Substitutions in a nanobody designed against arsenate reductase

The starting design was a nanobody of 121 residues, modelled with its three binding loops (CDR1, CDR2 and CDR3) and part of its framework against a largely helical face of an arsenate reductase from Flavobacteriales.

Target sequence: MHYNQNELVLLYNSERAKDRKTLAYALTVTSKINRQDLNAVRLSDTMLVMMLDRLGMDCKSLLNKADPYYQTYIRGKEMEPGDWYSVVKHRPSLLRAPVALYRGKAIVCETPTDVYKIAGNPVVI

Starting nanobody: QVQLVESGGGLVQAGDSLRLSCAASGLTISSYIMGWFRQAPGREREFVASIDSGGSTAYGTDSVKGRFAISRDNAKNTMYLQMNSLKPEDTAVYYCAAIDAEGKYDPKVYWGQGTQVTVSS

Backbone model:
């Protein structure tokens, strides 16, 4: 997965209507979207570490707790960071999505319009 | 084919109200996310308000929320932005947009040409 500061990277689940809607809103921020479908993406440890650092989150916190896999196999467990990265790399759809990365910032989009929180701030008039 | 035409801009004084209109042709606005955006000189375009196909609304900054109201008239195929208590910092070119969020193909955004709103103190 390549990262360019001038692109908006959107990690999203193409099977979820909310995530597709967030992608549509993101096109109003910039035409330069690097969309990464969680059903097909290949995440590296480097990308995960960078993403978590910019989010200010640990890996377990970025998992979708409503996912049946989380409830069955993840809930109540503690692991070393490398073990969490392995879980996520084998099951990227477990991540809370969408996640937007833009201009050195990252956010989790709880609603589709949350993508605007990562857009540049207005210059003071 | 697809056209979005903004109108209702102009020069007003602080505290005034304006109502912007976005008349659409070549698409049916009730099937789209309709949005208002603005761009002031030297600044990036910012989100002002949107209304989705189900009628749910969203607003950008706190200063816009409570002063501006987005609405639509599906029979006229026209979206509106009611702007109350206008401030000099609301001075910008206002654009309407139609956002195709249908999930089976690539989403598309259609933009209008913009209408100037200038608020003097």
């Amino acid at each position: 997965m390549h990262y360019n500061q001038n692109e908006l990277v959107l990690l999203y689940n193409s099977e979820r209507a909310k995530d597709r809607k967030t992608l549509a809103y993101a096109l109003t921020v910039t035409s330069k979207i690097n969309r990464q479908d969680l059903n097909a993406v290949r995440l590296s440890d480097t990308m995960l570490v960078m993403m978590l650092d910019r989010l200010g989150m640990d890996c377990k916190s970025l998992l979708n707790k409503a996912d049946p896999y989380y409830q069955t196999y993840i809930r109540g467990k503690e692991m070393e960071p490398g073990d969490w990265y392995s879980v996520v790399k084998h099951r990227p759809s477990l991540l809370r999505a969408p996640v937007a990365l833009y201009r050195g910032k990252a956010i989790v989009c709880e609603t589709p319009t949350d993508v605007y929180k990562i857009a540049g701030n207005p210059v003071v008039i | 084919q697809v056209q979005l035409v903004e109108s209702g801009g102009g020069l007003v004084q602080a505290g005034d109200s304006l109502r912007l209109s976005c008349a659409a042709s070549g698409l049916t606005i009730s099937s789209y996310i309709m949005g208002w955006f603005r761009q002031a000189p030297g600044r990036e375009r910012e989100f002002v308000a949107s209304i989705d196909s189900g009628g749910s609304t969203a607003y950008g900054t706190d200063s816009v929320k409570g002063r501006f109201a987005i609405s639509r008239d599906n029979a006229k195929n026209t979206m509106y932005l009611q702007m109350n208590s206008l401030k000099p910092e609301d001075t910008a070119v206002y654009y309407c947009a139609a956002i195709d969020a249908e999930g089976k193909y690539d989403p598309k955004v259609y933009w209008g040409q913009g209408t100037q709103v200038t608020v003097s103190s």

Residues are numbered sequentially along each chain, not by an antibody scheme. The nanobody's Ile33, Ile99, Pro107, Val109 and Trp111 covered a target helix from Lys21 to Thr28, while its Phe37 and Phe47 met the target's Tyr116. Its Glu44, Asp52 and Asp106 formed salt bridges with the target's Arg103, Lys21 and Arg35, respectively. All structures and outcomes described here were computed, not measured in a laboratory.

The first mutant had proline in place of Ala58, a CDR2 residue that rested against the target's Thr113. It was predicted to destabilize the complex. Proline lay against the target's Ile125 instead and formed a backbone hydrogen bond with it, an exchange that apparently did not pay in this setting.

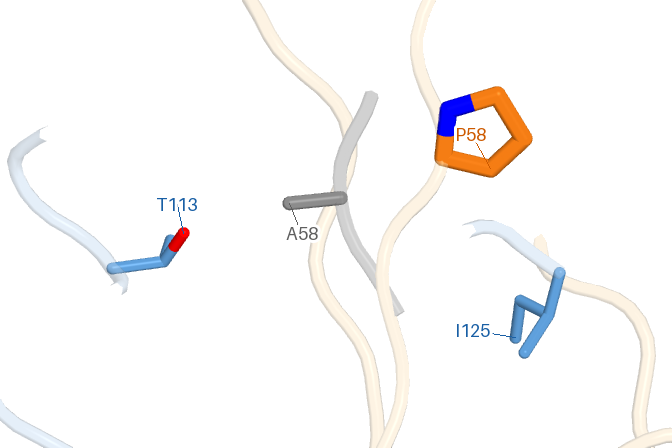
Proline (orange) in place of the nanobody's Ala58 (gray), with the target's Thr113 and Ile125 in blue. In every panel, a dashed line is a polar contact in that particular model; only those that persist from model to model count as bonds in the text.

Next came tyrosine in place of Asp52, the CDR2 partner of the target's Lys21. This was computed to be unfavorable. The new ring leaned on the target's Tyr25 and the nanobody shifted, its Phe47 taking over from Ala58 against the target's Thr113. Aromatic contact was probably a poor replacement for the charge pair.

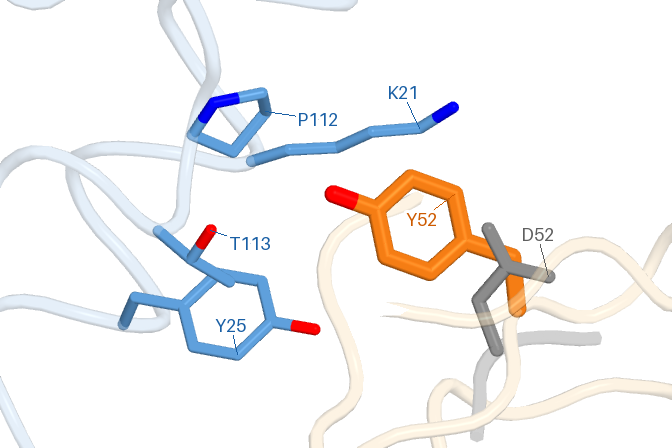
Tyrosine in place of Asp52, with the target's Lys21, Tyr25, Pro112 and Thr113.

Another mutant had tyrosine in place of Ser50 in CDR2, which touched the target's Tyr25 and hydrogen-bonded to it. The substitution was predicted to be harmful. Tyrosine reached the target's Tyr25 and Thr113, but the hydrogen bond disappeared and the nanobody's Ala58 left Thr113, suggesting that the ring was too bulky.

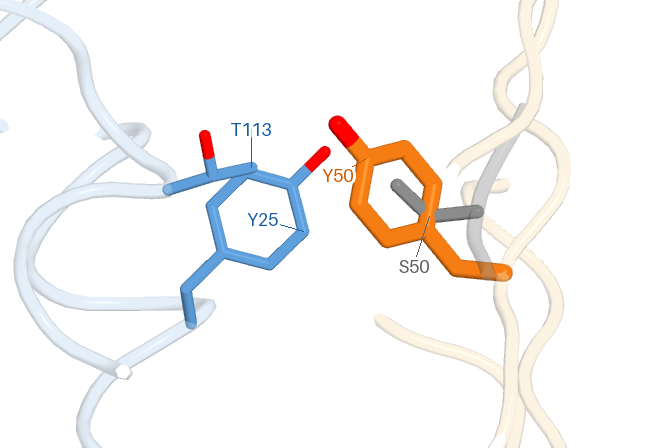
Tyrosine in place of Ser50, with the target's Tyr25 and Thr113.

Aspartate in place of the same Ser50 put a charge where the hydroxyl had met the target's Tyr25. It was predicted to destabilize the complex greatly. The nanobody could not be placed reliably, so no contacts explain the result, though burying a charge may have been costly.

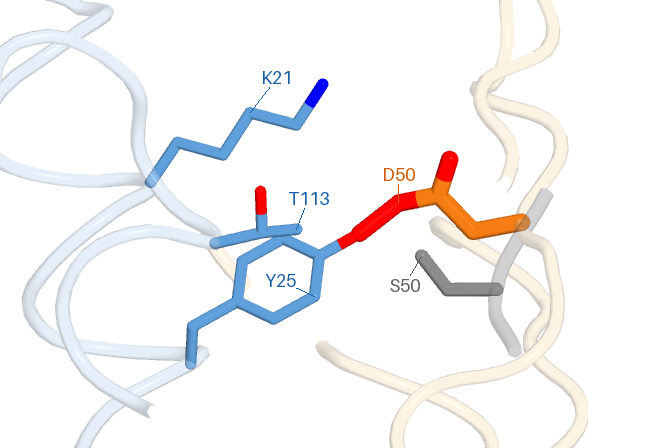
Aspartate in place of Ser50, with the target's Lys21, Tyr25 and Thr113.

Still on the starting design, glycine in place of Asp106 removed the CDR3 side chain that paired with the target's Arg35. This was predicted to stabilize the complex, and it became the best design so far. Glycine only grazed Arg35, but the nanobody's Glu102 now lay against the target's Arg20 and formed a salt bridge. A more flexible loop may have allowed this pairing.

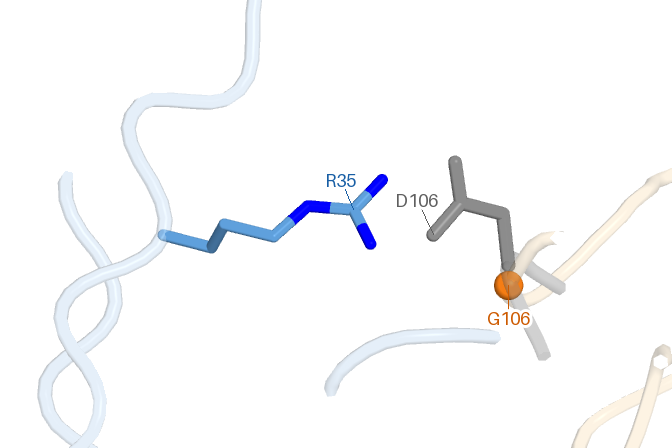
Glycine in place of Asp106, with the target's Arg35.

That design then received asparagine in place of Ser50, isoleucine in place of Tyr59 in CDR2, and aspartate back in place of Gly106. Serine had bonded to the target's Tyr25, tyrosine had no lasting partner, and glycine had skimmed the target's Arg35. The combination was computed to be very unfavorable. None of the new residues made firm contact, and the nanobody shifted, its Ala58, Ala101 and Glu102 losing their packing against the target's Thr113, Lys21 and Arg20. This mutant alone could not show which substitution was responsible.

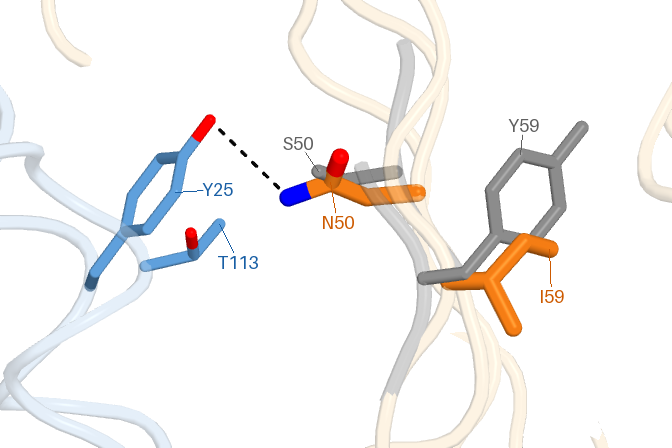
Asparagine in place of Ser50 and isoleucine in place of Tyr59, with the target's Tyr25 and Thr113.

The next mutant kept Gly106 and combined asparagine in place of Ser50 and isoleucine in place of Tyr59 with histidine in place of Ile33, a CDR1 residue lying against the target's Lys21 and Tyr25. The set was predicted to be helpful, and all three were carried forward. Histidine kept both contacts, while asparagine hydrogen-bonded to the target's Tyr25 and also reached its Thr113. The nanobody's Ile59 found no regular partner, and its Ala101 left the target's Lys21. Asparagine's longer reach may have contributed, but the credit could not be divided.

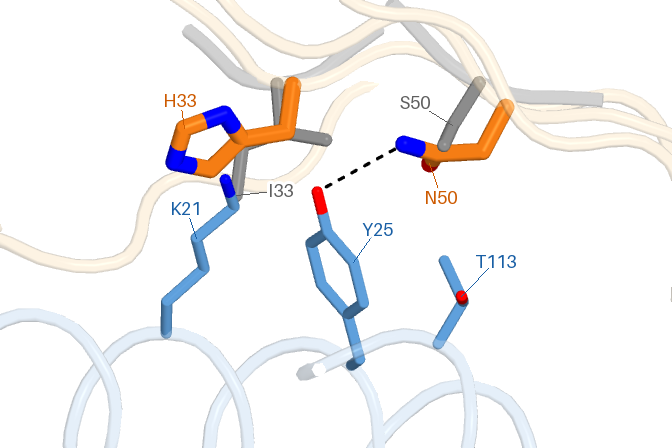
Asparagine in place of Ser50 and histidine in place of Ile33, with the target's Lys21, Tyr25 and Thr113.

Three CDR3 substitutions followed: phenylalanine in place of Ile99, aspartate in place of Glu102 and leucine in place of Pro107. On the target, the isoleucine had touched Ala24, Tyr25 and Thr28, the glutamate Arg20, and the proline Leu23, Ala24 and Leu27. Together the substitutions were predicted to be very harmful. Phenylalanine kept the same partners, but the shorter acid scarcely reached Arg20 and leucine missed Leu27. Any of the three could have contributed.

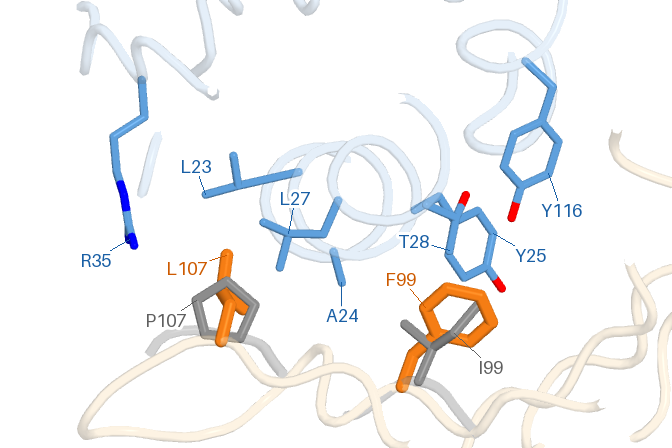
Phenylalanine in place of Ile99 and leucine in place of Pro107, with target residues including Leu23, Ala24, Tyr25, Leu27 and Thr28.

Aspartate was then tried alone in place of Gly106, which by now had no consistent target contact. It was predicted to destabilize the complex. Aspartate merely brushed the target's Arg35, and the nanobody's Glu102 lost its hold on the target's Arg20. This supported the idea that glycine acted indirectly, through the shape of the loop.

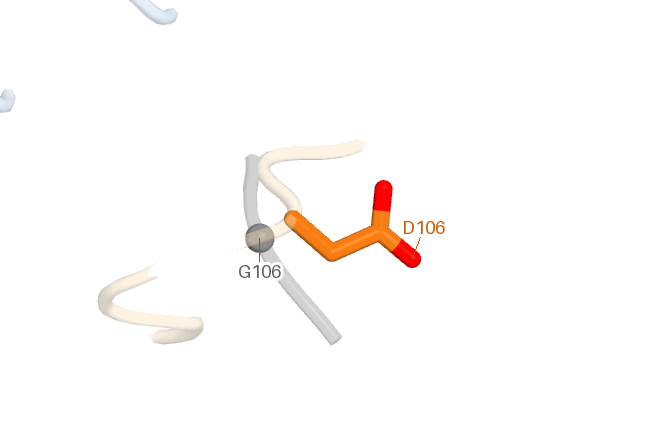
Aspartate in place of Gly106, with no target residue near enough to draw.

Serine in place of Lys104 altered another CDR3 residue without a regular partner. The substitution was predicted to be harmless but offered no gain, and it was not kept. Serine also stayed clear of the target. The nanobody's Glu102 lost its packing against the target's Arg20 but retained the salt bridge, which may be the part that matters.

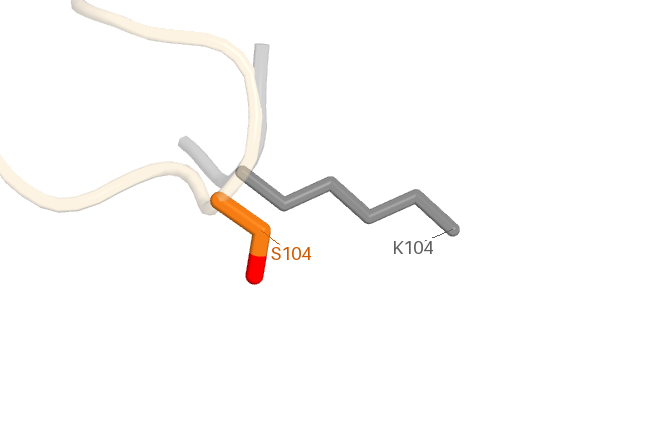
Serine in place of Lys104, with no target residue near enough to draw.

Tryptophan in place of Asp52 exchanged the partner of the target's Lys21 for a large ring. It was computed to be strongly unfavorable. Tryptophan settled on the target's Pro112 and Thr113, while the nanobody's Ala58 lost Thr113 and its Ala101 regained Lys21. As with tyrosine, new packing apparently could not make up for the salt bridge.

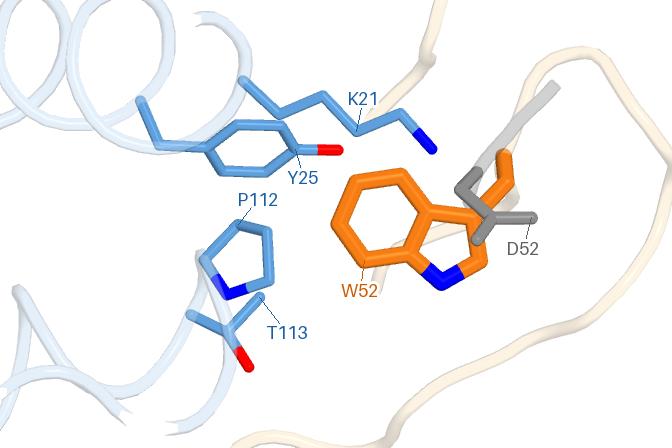
Tryptophan in place of Asp52, with the target's Lys21, Tyr25, Pro112 and Thr113.

Another mutant had isoleucine in place of Asp52, glycine in place of Ala58 and glutamine in place of Glu102, residues that had engaged the target's Lys21, Thr113 and Arg20, respectively. It was predicted to destabilize the complex severely. Isoleucine just grazed the target's Tyr25, and the other two made no lasting contact. The nanobody's His33 gained a hydrogen bond to Tyr25 and its Ala101 touched Lys21, but its Asn50 lost its packing. Removing two salt bridges at once was a plausible cause.

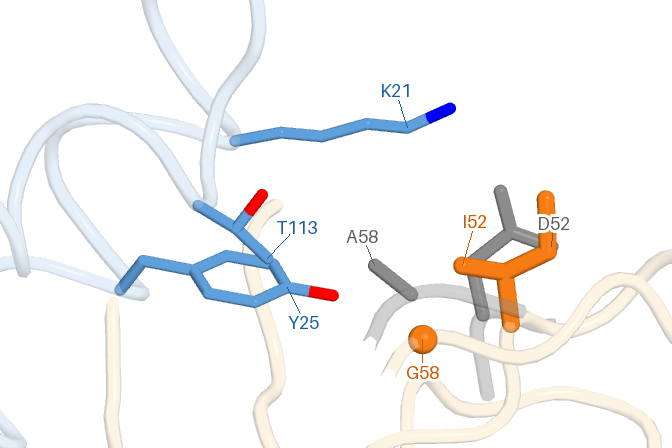
Isoleucine in place of Asp52 and glycine in place of Ala58, with the target's Lys21, Tyr25 and Thr113.

Phenylalanine in place of Glu102 changed only the partner of the target's Arg20. This was predicted to be very harmful. The ring found no settled place on the target and no other contact changed, pointing to the lost pairing with arginine as the likely reason.

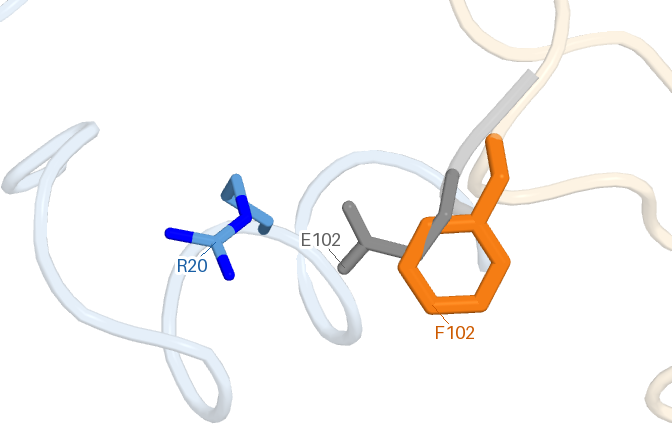
Phenylalanine in place of Glu102, with the target's Arg20.

Proline in place of Ala58, which still touched the target's Thr113, was then tried alongside His33, Asn50, Ile59 and Gly106. It was computed to be favorable, giving a new best design so far. Proline again made a backbone hydrogen bond with the target's Ile125, and now the neighboring Ile59 nestled against the target's Thr113, Pro122 and Val123. The nanobody's Arg45 lost a hydrogen bond to the backbone of the target's Thr28, and its Phe47 and Glu102 lost packing against the target's Thr113 and Arg20. Since the same substitution had been unfavorable at the start, its benefit probably depended on the intervening changes, most plausibly Ile59.

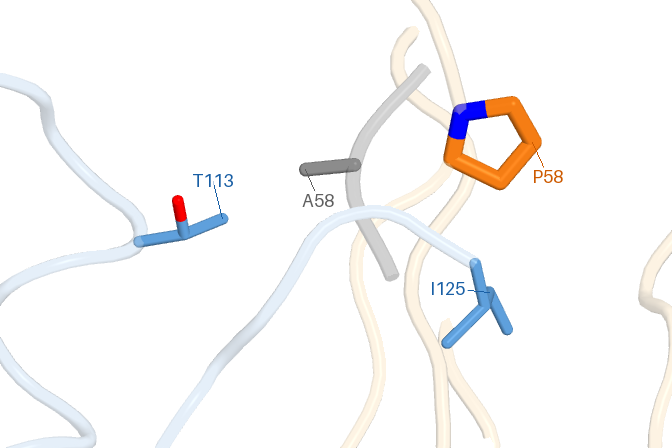
Proline in place of Ala58, with the target's Thr113 and Ile125.

On this design, phenylalanine was tried alone in place of Ile99, which sat against the target's Ala24, Tyr25 and Thr28. It was predicted to destabilize the complex greatly. The ring touched the same residues, and only the contact between the nanobody's Asn50 and the target's Thr113 was lost. The contacts hardly explain so large an effect, although the ring may have fitted the helix poorly.

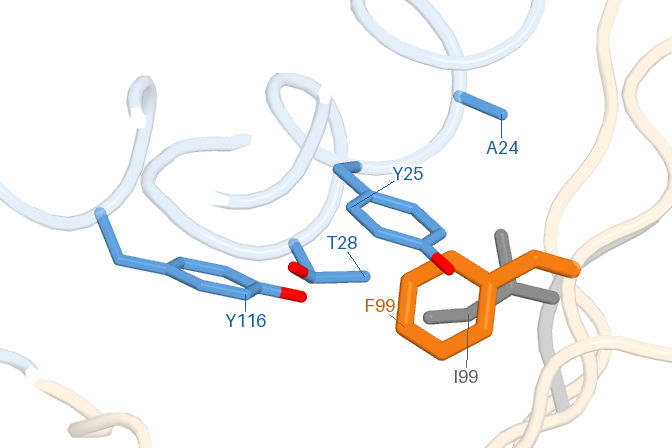
Phenylalanine in place of Ile99, with the target's Ala24, Tyr25, Thr28 and Tyr116.

Serine in place of Pro58 changed the residue whose backbone bonded to the target's Ile125. It was computed to be unfavorable. Serine lay against the target's Thr113, as alanine had, while the backbone bond and the packing of the nanobody's Ile59 vanished. Proline's rigidity had probably held this stretch against the end of the target chain.

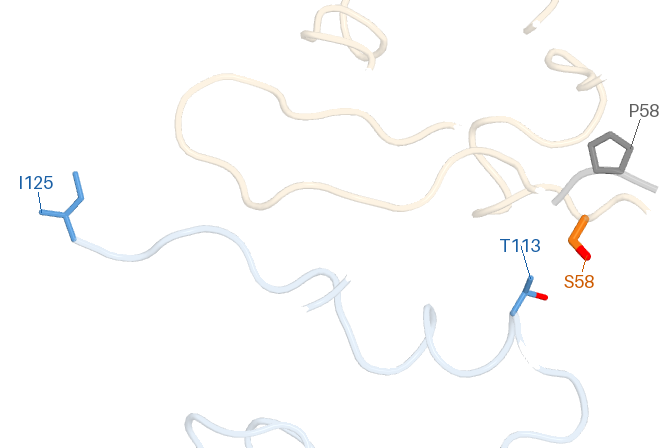
Serine in place of Pro58, with the target's Thr113 and Ile125.

The best design overall carried His33, Asn50, Pro58, Ile59 and Gly106, which together were predicted to stabilize the complex greatly relative to the start. In its confidently modelled interface, the nanobody's Pro58, Gly60 and Asp62 formed backbone hydrogen bonds with the target's Ile125, Val123 and Asn121, and its Ile59 and Lys65 lay against the same C-terminal segment.

Final nanobody: QVQLVESGGGLVQAGDSLRLSCAASGLTISSYHMGWFRQAPGREREFVANIDSGGSTPIGTDSVKGRFAISRDNAKNTMYLQMNSLKPEDTAVYYCAAIDAEGKYGPKVYWGQGTQVTVSS

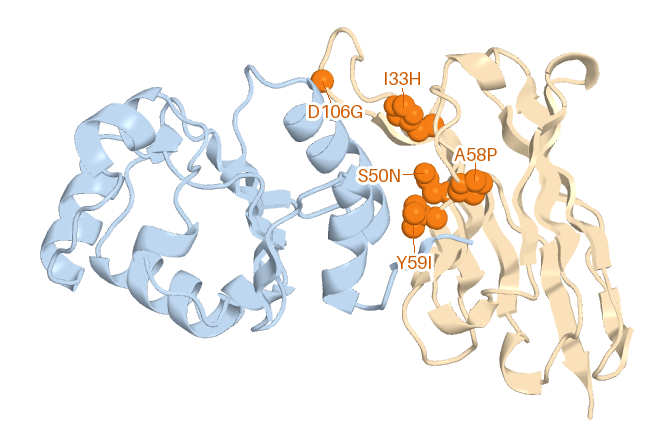
The whole final complex, with the target in pale blue, the nanobody in pale orange and the side chains that differ from the start as orange spheres.

For this target, the predictions favor a binder with acids facing the target's Lys21 and Arg20, namely aspartate at 52 and glutamate at 102, the latter apparently aided by glycine at 106. They favor compact nonpolar residues at binder positions 99, 107 and 109 over the helix, with framework aromatics covering the target's Thr28 and Tyr116. The target's Tyr25 appears to suit a small, neutral hydrogen-bonding residue at binder position 50, with histidine or isoleucine at 33. Along the target's C-terminal segment, they favor backbone pairing, with proline at 58 accompanied by isoleucine at 59. They argue against aromatic rings at binder positions 50, 52, 99 and 102, aspartate at 50 or 106, and giving up the salt bridges to the target's Arg20 and Lys21 for extra packing.